# Side-chain swaps in a nanobody against ribosomal protein uS8

The target is small ribosomal subunit protein uS8 from Archaeoglobus fulgidus.

Target sequence: MSVDTLSNAMIAIKNAEMVGEKKCEIKPASKLIGNVLKVMKDYGYIKGFEYVENHRGGKFIVELSGNINDCGAIRPRFSSSVTEYEMYEKRYLPARDFGILIVSTTKGVMSQKDARKQRLGGVLLAYVY

Starting nanobody, numbered sequentially rather than by an antibody scheme: QVQLVESGGGLVQAGGSLRLSCAASRRLSSLKSVAWFRQAPGKEREFVAKINIAGGTTTYGDSVKGRFTISRDKGKNTVYLQMDSLKPEDTAVYYCAAFLPLNKRAPGEPKYYWGQGTQVTVSS

Predicted starting complex, target first:
Amino acid sequence: MSVDTLSNAMIAIKNAEMVGEKKCEIKPASKLIGNVLKVMKDYGYIKGFEYVENHRGGKFIVELSGNINDCGAIRPRFSSSVTEYEMYEKRYLPARDFGILIVSTTKGVMSQKDARKQRLGGVLLAYVY
Amino acid sequence: QVQLVESGGGLVQAGGSLRLSCAASRRLSSLKSVAWFRQAPGKEREFVAKINIAGGTTTYGDSVKGRFTISRDKGKNTVYLQMDSLKPEDTAVYYCAAFLPLNKRAPGEPKYYWGQGTQVTVSS
């Protein structure tokens, strides 16, 4: 059995946002999840987050802003060239420039908007809008 | 089911203003957010502006920041798009969309609904 902690984290955020919670707990923490949360914060989908050590893999406390209509992990984690981002935007997002895809690139985890500006392909991790 | 009716489109000279309205058949408080999108001939539909109903937070597409303002009527089921300093590049069919809270959707109900659109034409 495989556990996809990023998928579980995105589900936790989606569920908390759906019921109007102000905060959401994510266990366990990981660098990947933290990088995804950073991008979400930078785009205003969450207010912030903090890491809390619990000696059981850590956790994140995410402060929610009510700015998420939907979010989720992208499975499988498709590799995308710069020119292919448009296809994935159409698949996961409701309209051009509405929402973001979060991608892992050789320069770090960032939005597909930033990856396109830097001419970087990458691996698709999540969507949010 | 949500029905959305856009109005207020028309012909306007560059530099002018228009105010679009999106009337919803459902109380705004039952919606997560309302957004405006536009589609110019030969182009894909693009995001213009969004308002979150509960908190009133607004978001804008880069091409309209500072010129367009999205708002809601406190007493009506209506969301507005005030469009100032219009440019010929703003010519498009403008659509509103309503997004439902996921916990308030009936089984099989879509995540969001689209209006029929209203034409805005900006002449040079």

All structures and changes in binding described here are computed, and none has been checked by experiment.

## Step 1: Y112F

Each step is compared with the parent sequence, the best design so far, which at first is the starting nanobody. Here the swap Y112F removes the hydroxyl from a CDR3 tyrosine that rests against target P94. Predicted binding is essentially unchanged, and the swap is not kept. Phenylalanine meets P94 too, which suggests that the ring is enough for this contact.

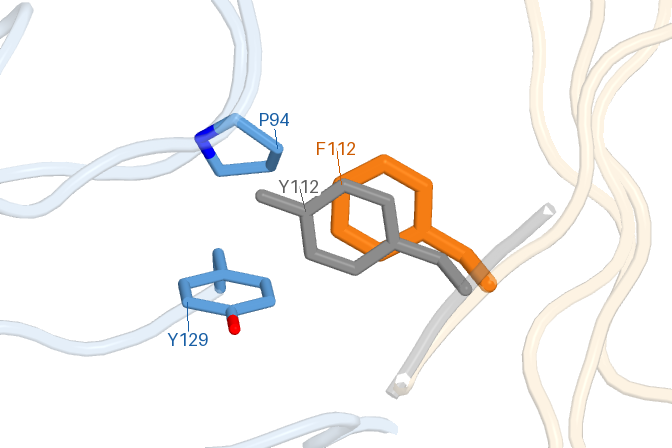
Y112F near target P94 and Y129, with the old side chain in gray, the new one in orange and target residues in blue. Each close-up shows one of several predicted models, with close polar atoms joined by dashes; the description keeps to bonds found in a majority of the models.

## Step 2: K111I

Binder K111, in CDR3, forms a salt bridge with target D70. With isoleucine in its place, predicted affinity stays about level, so the parent sequence stands. I111 lies against D70 but cannot pair with its charge. The salt bridge apparently adds little that simple packing cannot replace.

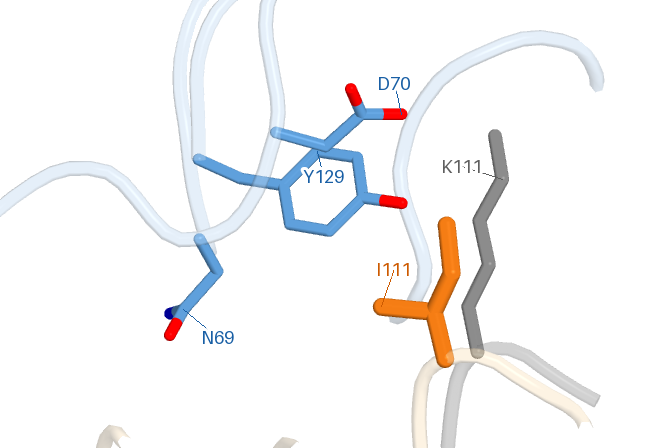
K111I with target N69, D70 and Y129.

## Step 3: F99Q and K111R

Two CDR3 residues change together: F99, which packs against target N69, F98 and Y129, and K111, the partner of target D70. Predicted binding is weaker, and both swaps are dropped. The variant cannot be placed reliably on the target. Arginine preserves the charge at a position that tolerates isoleucine, so the likelier cause is polar glutamine facing the target's aromatic rings, though neither swap is tested alone.

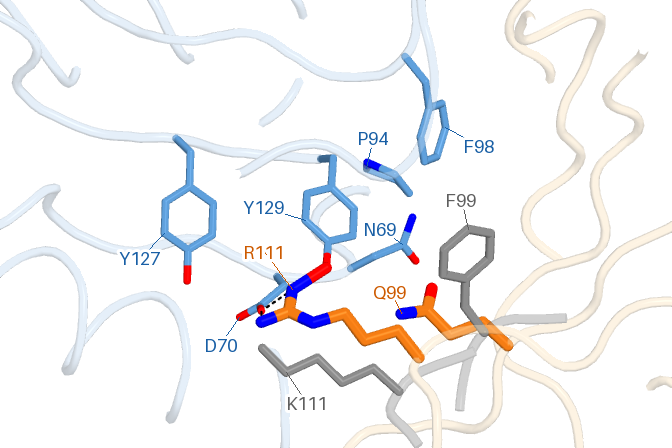
F99Q and K111R with target N69, D70, P94, F98, Y127 and Y129.

## Step 4: N103F and K111S

In CDR3, N103 touches target M18 and becomes phenylalanine, while K111, paired with target D70, becomes serine. The combination is computed to be roughly neutral and is not carried forward.

F103 still contacts M18, and S111 hydrogen-bonds to D70. Elsewhere, binder K32 gains packing against target N69, and binder R45 loses its backbone hydrogen bond to target R96. Unless the swaps offset each other, neither a ring at 103 nor a charge at 111 seems to matter much.

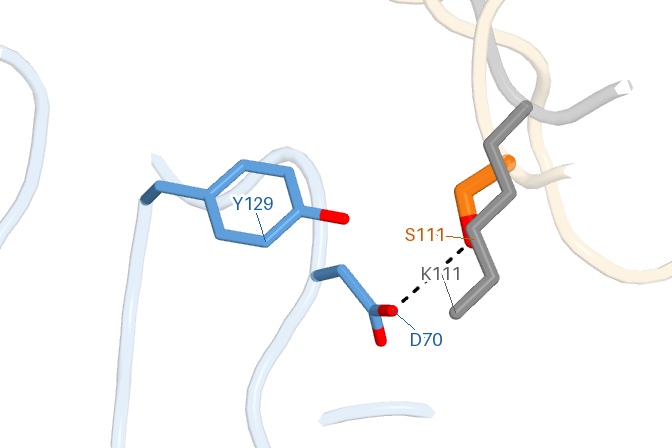
K111S beside target D70 and Y129.

## Step 5: K32G and K111R

Both lysines form salt bridges, K32 in CDR1 with target E17 and K111 with target D70. Predicted affinity falls when they become glycine and arginine, and the parent sequence is retained. No dependable binding geometry emerges. Glycine removes a side chain and may loosen CDR1, making it the more plausible cause, but a contribution from R111 cannot be excluded.

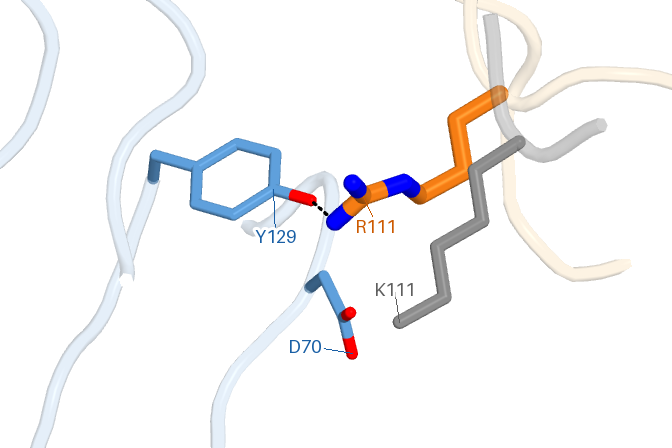
K111R beside target D70 and Y129.

## Step 6: K32S and F99L

Serine replaces the binder lysine that reaches target E17, and leucine replaces the ring lying against target N69, F98 and Y129. The pair is computed to be unfavorable and is discarded, with the complex left uncertain. Serine lacks the reach and charge of lysine, while branched leucine may fit the aromatic patch poorly despite being hydrophobic. Either could account for the loss.

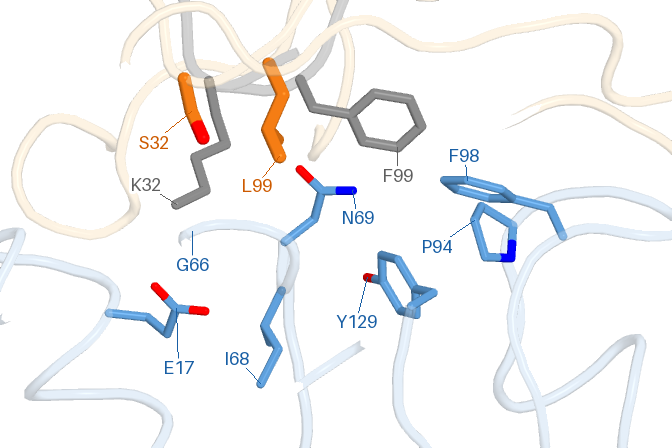
F99L and K32S with target E17, G66, I68, N69, P94, F98 and Y129.

## Step 7: F99H

This swap changes only the binder ring that meets target N69, F98 and Y129. Predicted affinity is lower with histidine, so phenylalanine stays. The variant has no well-defined placement, but here the loss belongs to position 99 alone. A ring as such appears insufficient, probably because the smaller, more polar imidazole suits this largely hydrophobic patch less well.

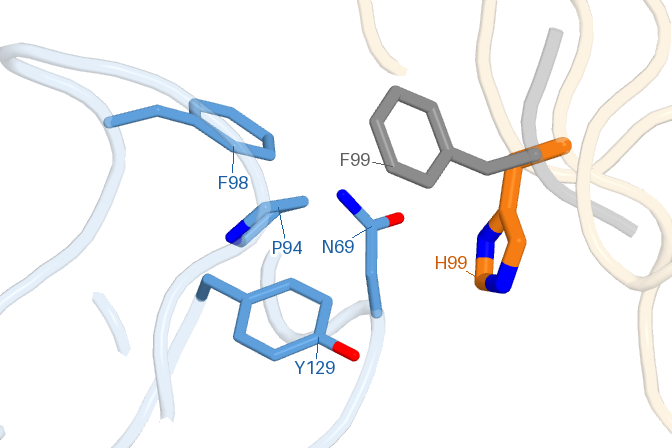
F99H among target N69, P94, F98 and Y129.

## Step 8: N52K and T57W

In CDR2, N52 hydrogen-bonds to target N67 and the backbone of target G66, while T57 only grazes N67. With lysine and tryptophan at these positions, predicted binding is weaker, and neither is kept. The model settles on no clear arrangement. Lysine may be too long to reproduce the asparagine's close hydrogen bonds, or tryptophan too bulky, and the two effects cannot be separated.

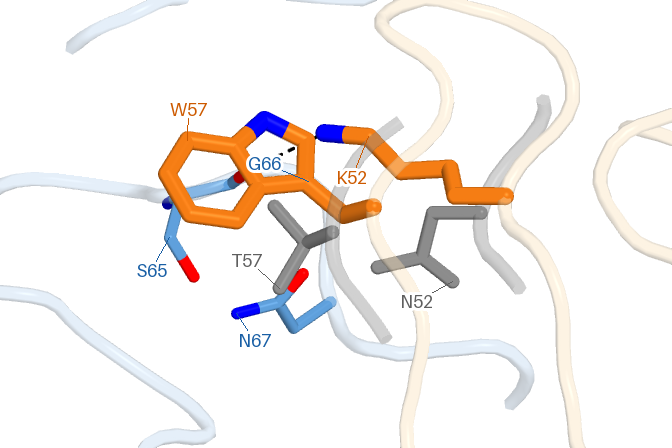
N52K and T57W near target S65, G66 and N67.

## Step 9: N52D and Y112F

Binder N52, bonded to target G66 and N67, becomes aspartate, and Y112, against target P94, again becomes phenylalanine. Predicted affinity falls, leaving the parent sequence in place. The binding mode is unresolved, but Y112F is neutral alone, which points to N52D. Aspartate has nearly the shape of asparagine, yet it adds a charge and cannot donate a side-chain hydrogen bond to a backbone carbonyl.

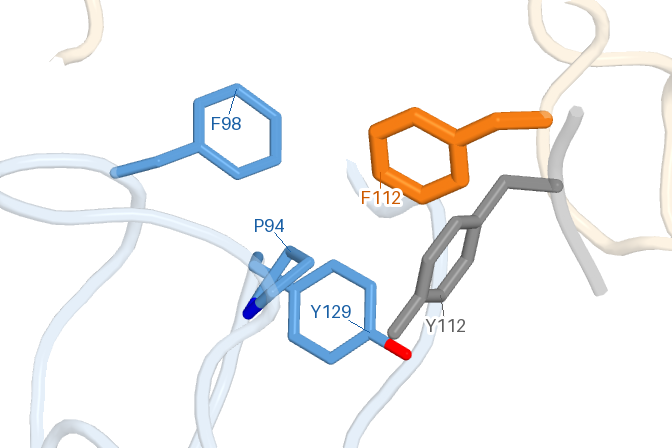
Y112F with target P94, F98 and Y129.

## Step 10: S33T

S33 in CDR1 hydrogen-bonds to target N69, and the swap adds a methyl group beside its hydroxyl. Predicted affinity rises, and this variant becomes the parent sequence.

T33 keeps the bond to N69. Binder K32 gains a hydrogen bond to the backbone of target I68, and binder T57 and L102 now pack against target N67 and D70, respectively. Binder R45 and K50 lose their bonds to the target backbone at R96 and N67. Branched threonine may steady the loop and seat the nanobody slightly differently.

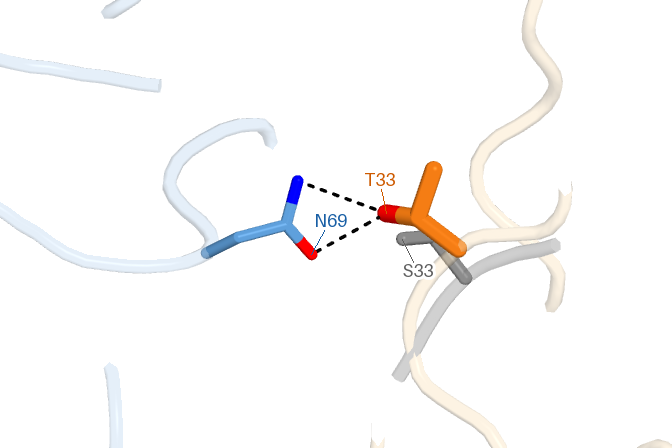
S33T beside target N69.

## Step 11: F99S and L102N

Two hydrophobic CDR3 residues become polar. In the parent sequence, F99 contacts target N69, P94, F98 and Y129, and L102 lies against target K14, M18, N69 and D70. Predicted binding is much weaker, and the swaps are rejected. No convincing complex is obtained. Stripping nonpolar surface from both sites probably removes much of the loop's packing, although the share of each is unknown.

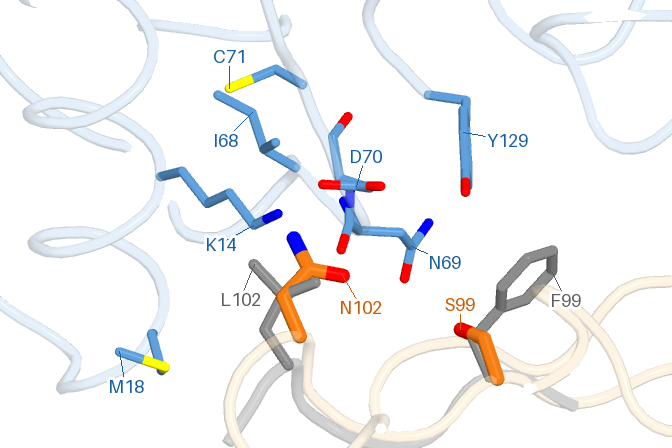
L102N and F99S, laid onto the parent's pose, with target K14, M18, I68, N69, D70, C71 and Y129.

## Step 12: K50R and G55S

Both swaps lie in CDR2, where K50 leans on target F98 and G55 makes no consistent contact. Together they are computed to be favorable, and both enter the parent sequence.

R50 stays against F98 and restores a hydrogen bond to the backbone of target N67, while S55 just brushes N67. In the framework, binder E44 gains a salt bridge with target K90, and binder F47 a backbone bond with target R96. Arginine's broad guanidinium group plausibly lets it pack and bond at once, but the gain belongs to the pair.

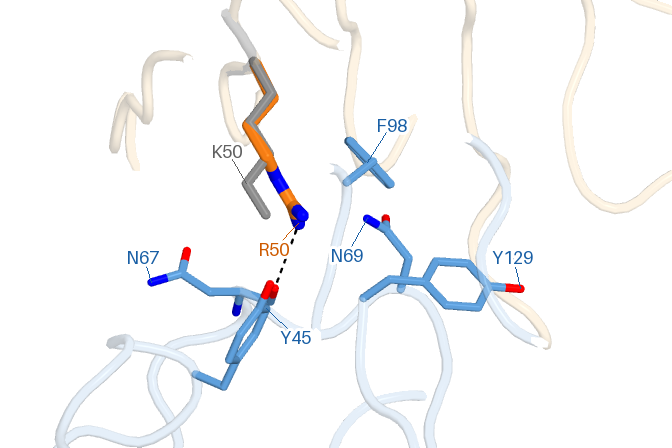
K50R with target Y45, N67, N69, F98 and Y129.

## Step 13: T57F and F99M

Binder T57 packs against target N67, and binder F99 against target N69, P94, F98 and Y129. With phenylalanine at 57 and methionine at 99, predicted affinity is far higher, and both are carried forward.

F57 extends beyond N67 to target G44 and Y45, and M99 keeps the old ring's partners. Binder N52 and S55 gain hydrogen bonds to N67, while the F47 backbone bond to target R96 and the K111 salt bridge to target D70 disappear. The new ring probably covers surface that threonine cannot reach. Flexible, nonpolar methionine may adapt to the aromatic patch in a way that the earlier replacements do not.

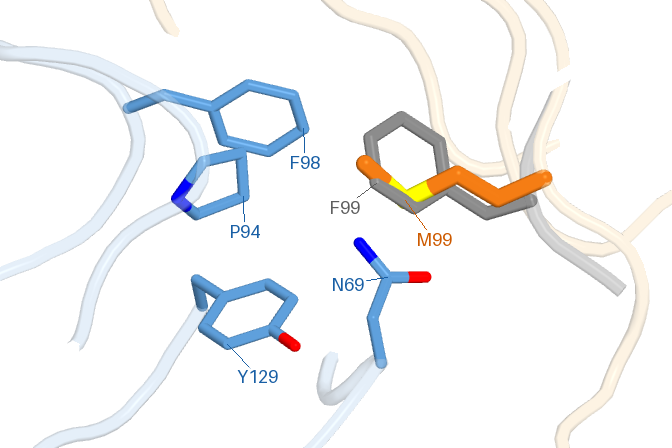
F99M among target N69, P94, F98 and Y129.

## Step 14: F57T

This swap returns binder F57, which covers target G44, Y45 and N67, to threonine while retaining M99. Predicted affinity falls sharply, so F57 stays.

T57 touches and hydrogen-bonds to N67 but reaches neither G44 nor Y45. Binder D62 loses a hydrogen bond to target D97, and M99 loses target P94, although binder Y112 gains contact with target F98. The reversal isolates F57 as a major contributor, probably through its wider packing, and leaves any separate benefit of M99 unproven.

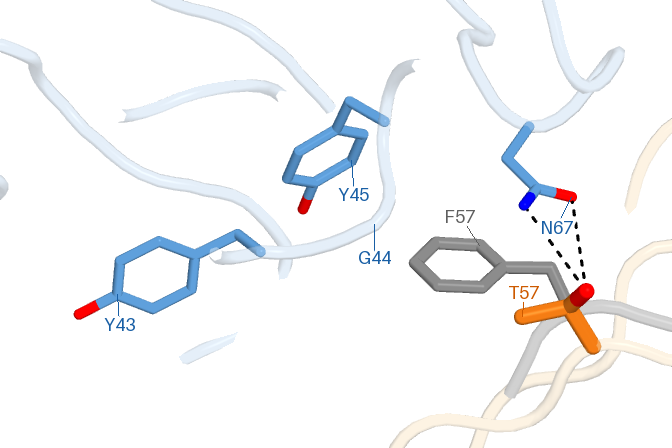
F57T with target Y43, G44, Y45 and N67.

## Step 15: F57E and L102E

Glutamate replaces both F57, against target G44, Y45 and N67, and L102, against target K14, M18 and D70. The change is computed to be strongly unfavorable and is not adopted. The variant's position on the target is uncertain. Losing the ring is probably costly, as in the previous step, and a carboxylate at 102 may also be repelled by D70.

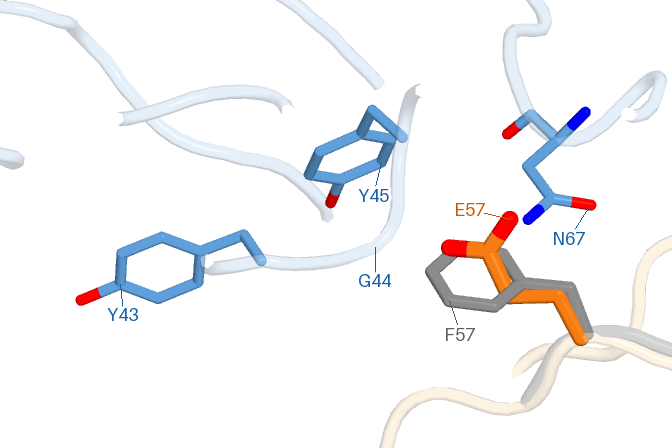
F57E, laid onto the parent's pose, with target Y43, G44, Y45 and N67.

## The resulting design

The best design comes from step 13 and carries S33T, K50R, G55S, T57F and F99M. Its predicted binding is far stronger than that of the starting nanobody, and its interface is modelled with confidence.

Final sequence: QVQLVESGGGLVQAGGSLRLSCAASRRLSSLKTVAWFRQAPGKEREFVARINIASGFTTYGDSVKGRFTISRDKGKNTVYLQMDSLKPEDTAVYYCAAMLPLNKRAPGEPKYYWGQGTQVTVSS

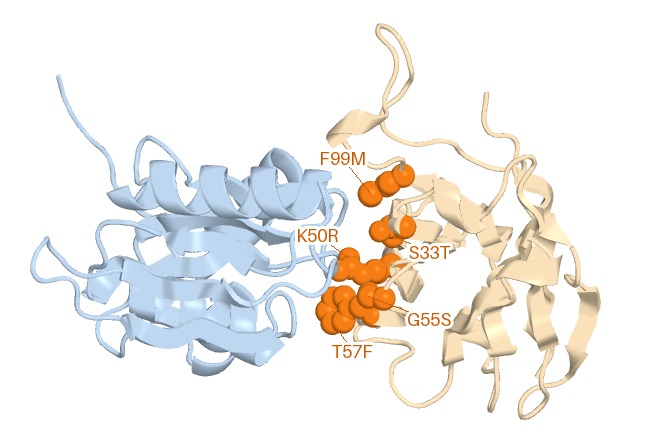
The final complex, with the target in pale blue, the binder in pale orange and side chains that differ from the start as orange spheres.

## What the predictions favor against uS8

The predictions favor hydrophobic packing around a hydrogen-bonded center. Phenylalanine at binder position 57, covering target G44, Y45 and N67, has the clearest support. Position 99 suits phenylalanine or methionine against target P94, F98 and Y129, with the untested framework residues F37 and F47 also meeting target F98. Leucine at 102 covers target K14 and M18.

At the center, target G66 to N69 offers backbone and amide groups for hydrogen bonding. Threonine is preferred to serine at binder position 33, asparagine appears to suit 52, and R50 with S55 is favorable as a pair. Binder K32 is worth retaining, although in the final model it bonds to this stretch of backbone rather than to target E17.

Binder positions 111 and 112, and probably 103, tolerate some change, and the salt bridge to target D70 appears dispensable. The predictions argue against threonine at 57 and histidine at 99. On evidence from paired swaps only, they also discourage charge at 52 or 57, very small residues at 32, leucine at 99, and other polar replacements at 99 or 102.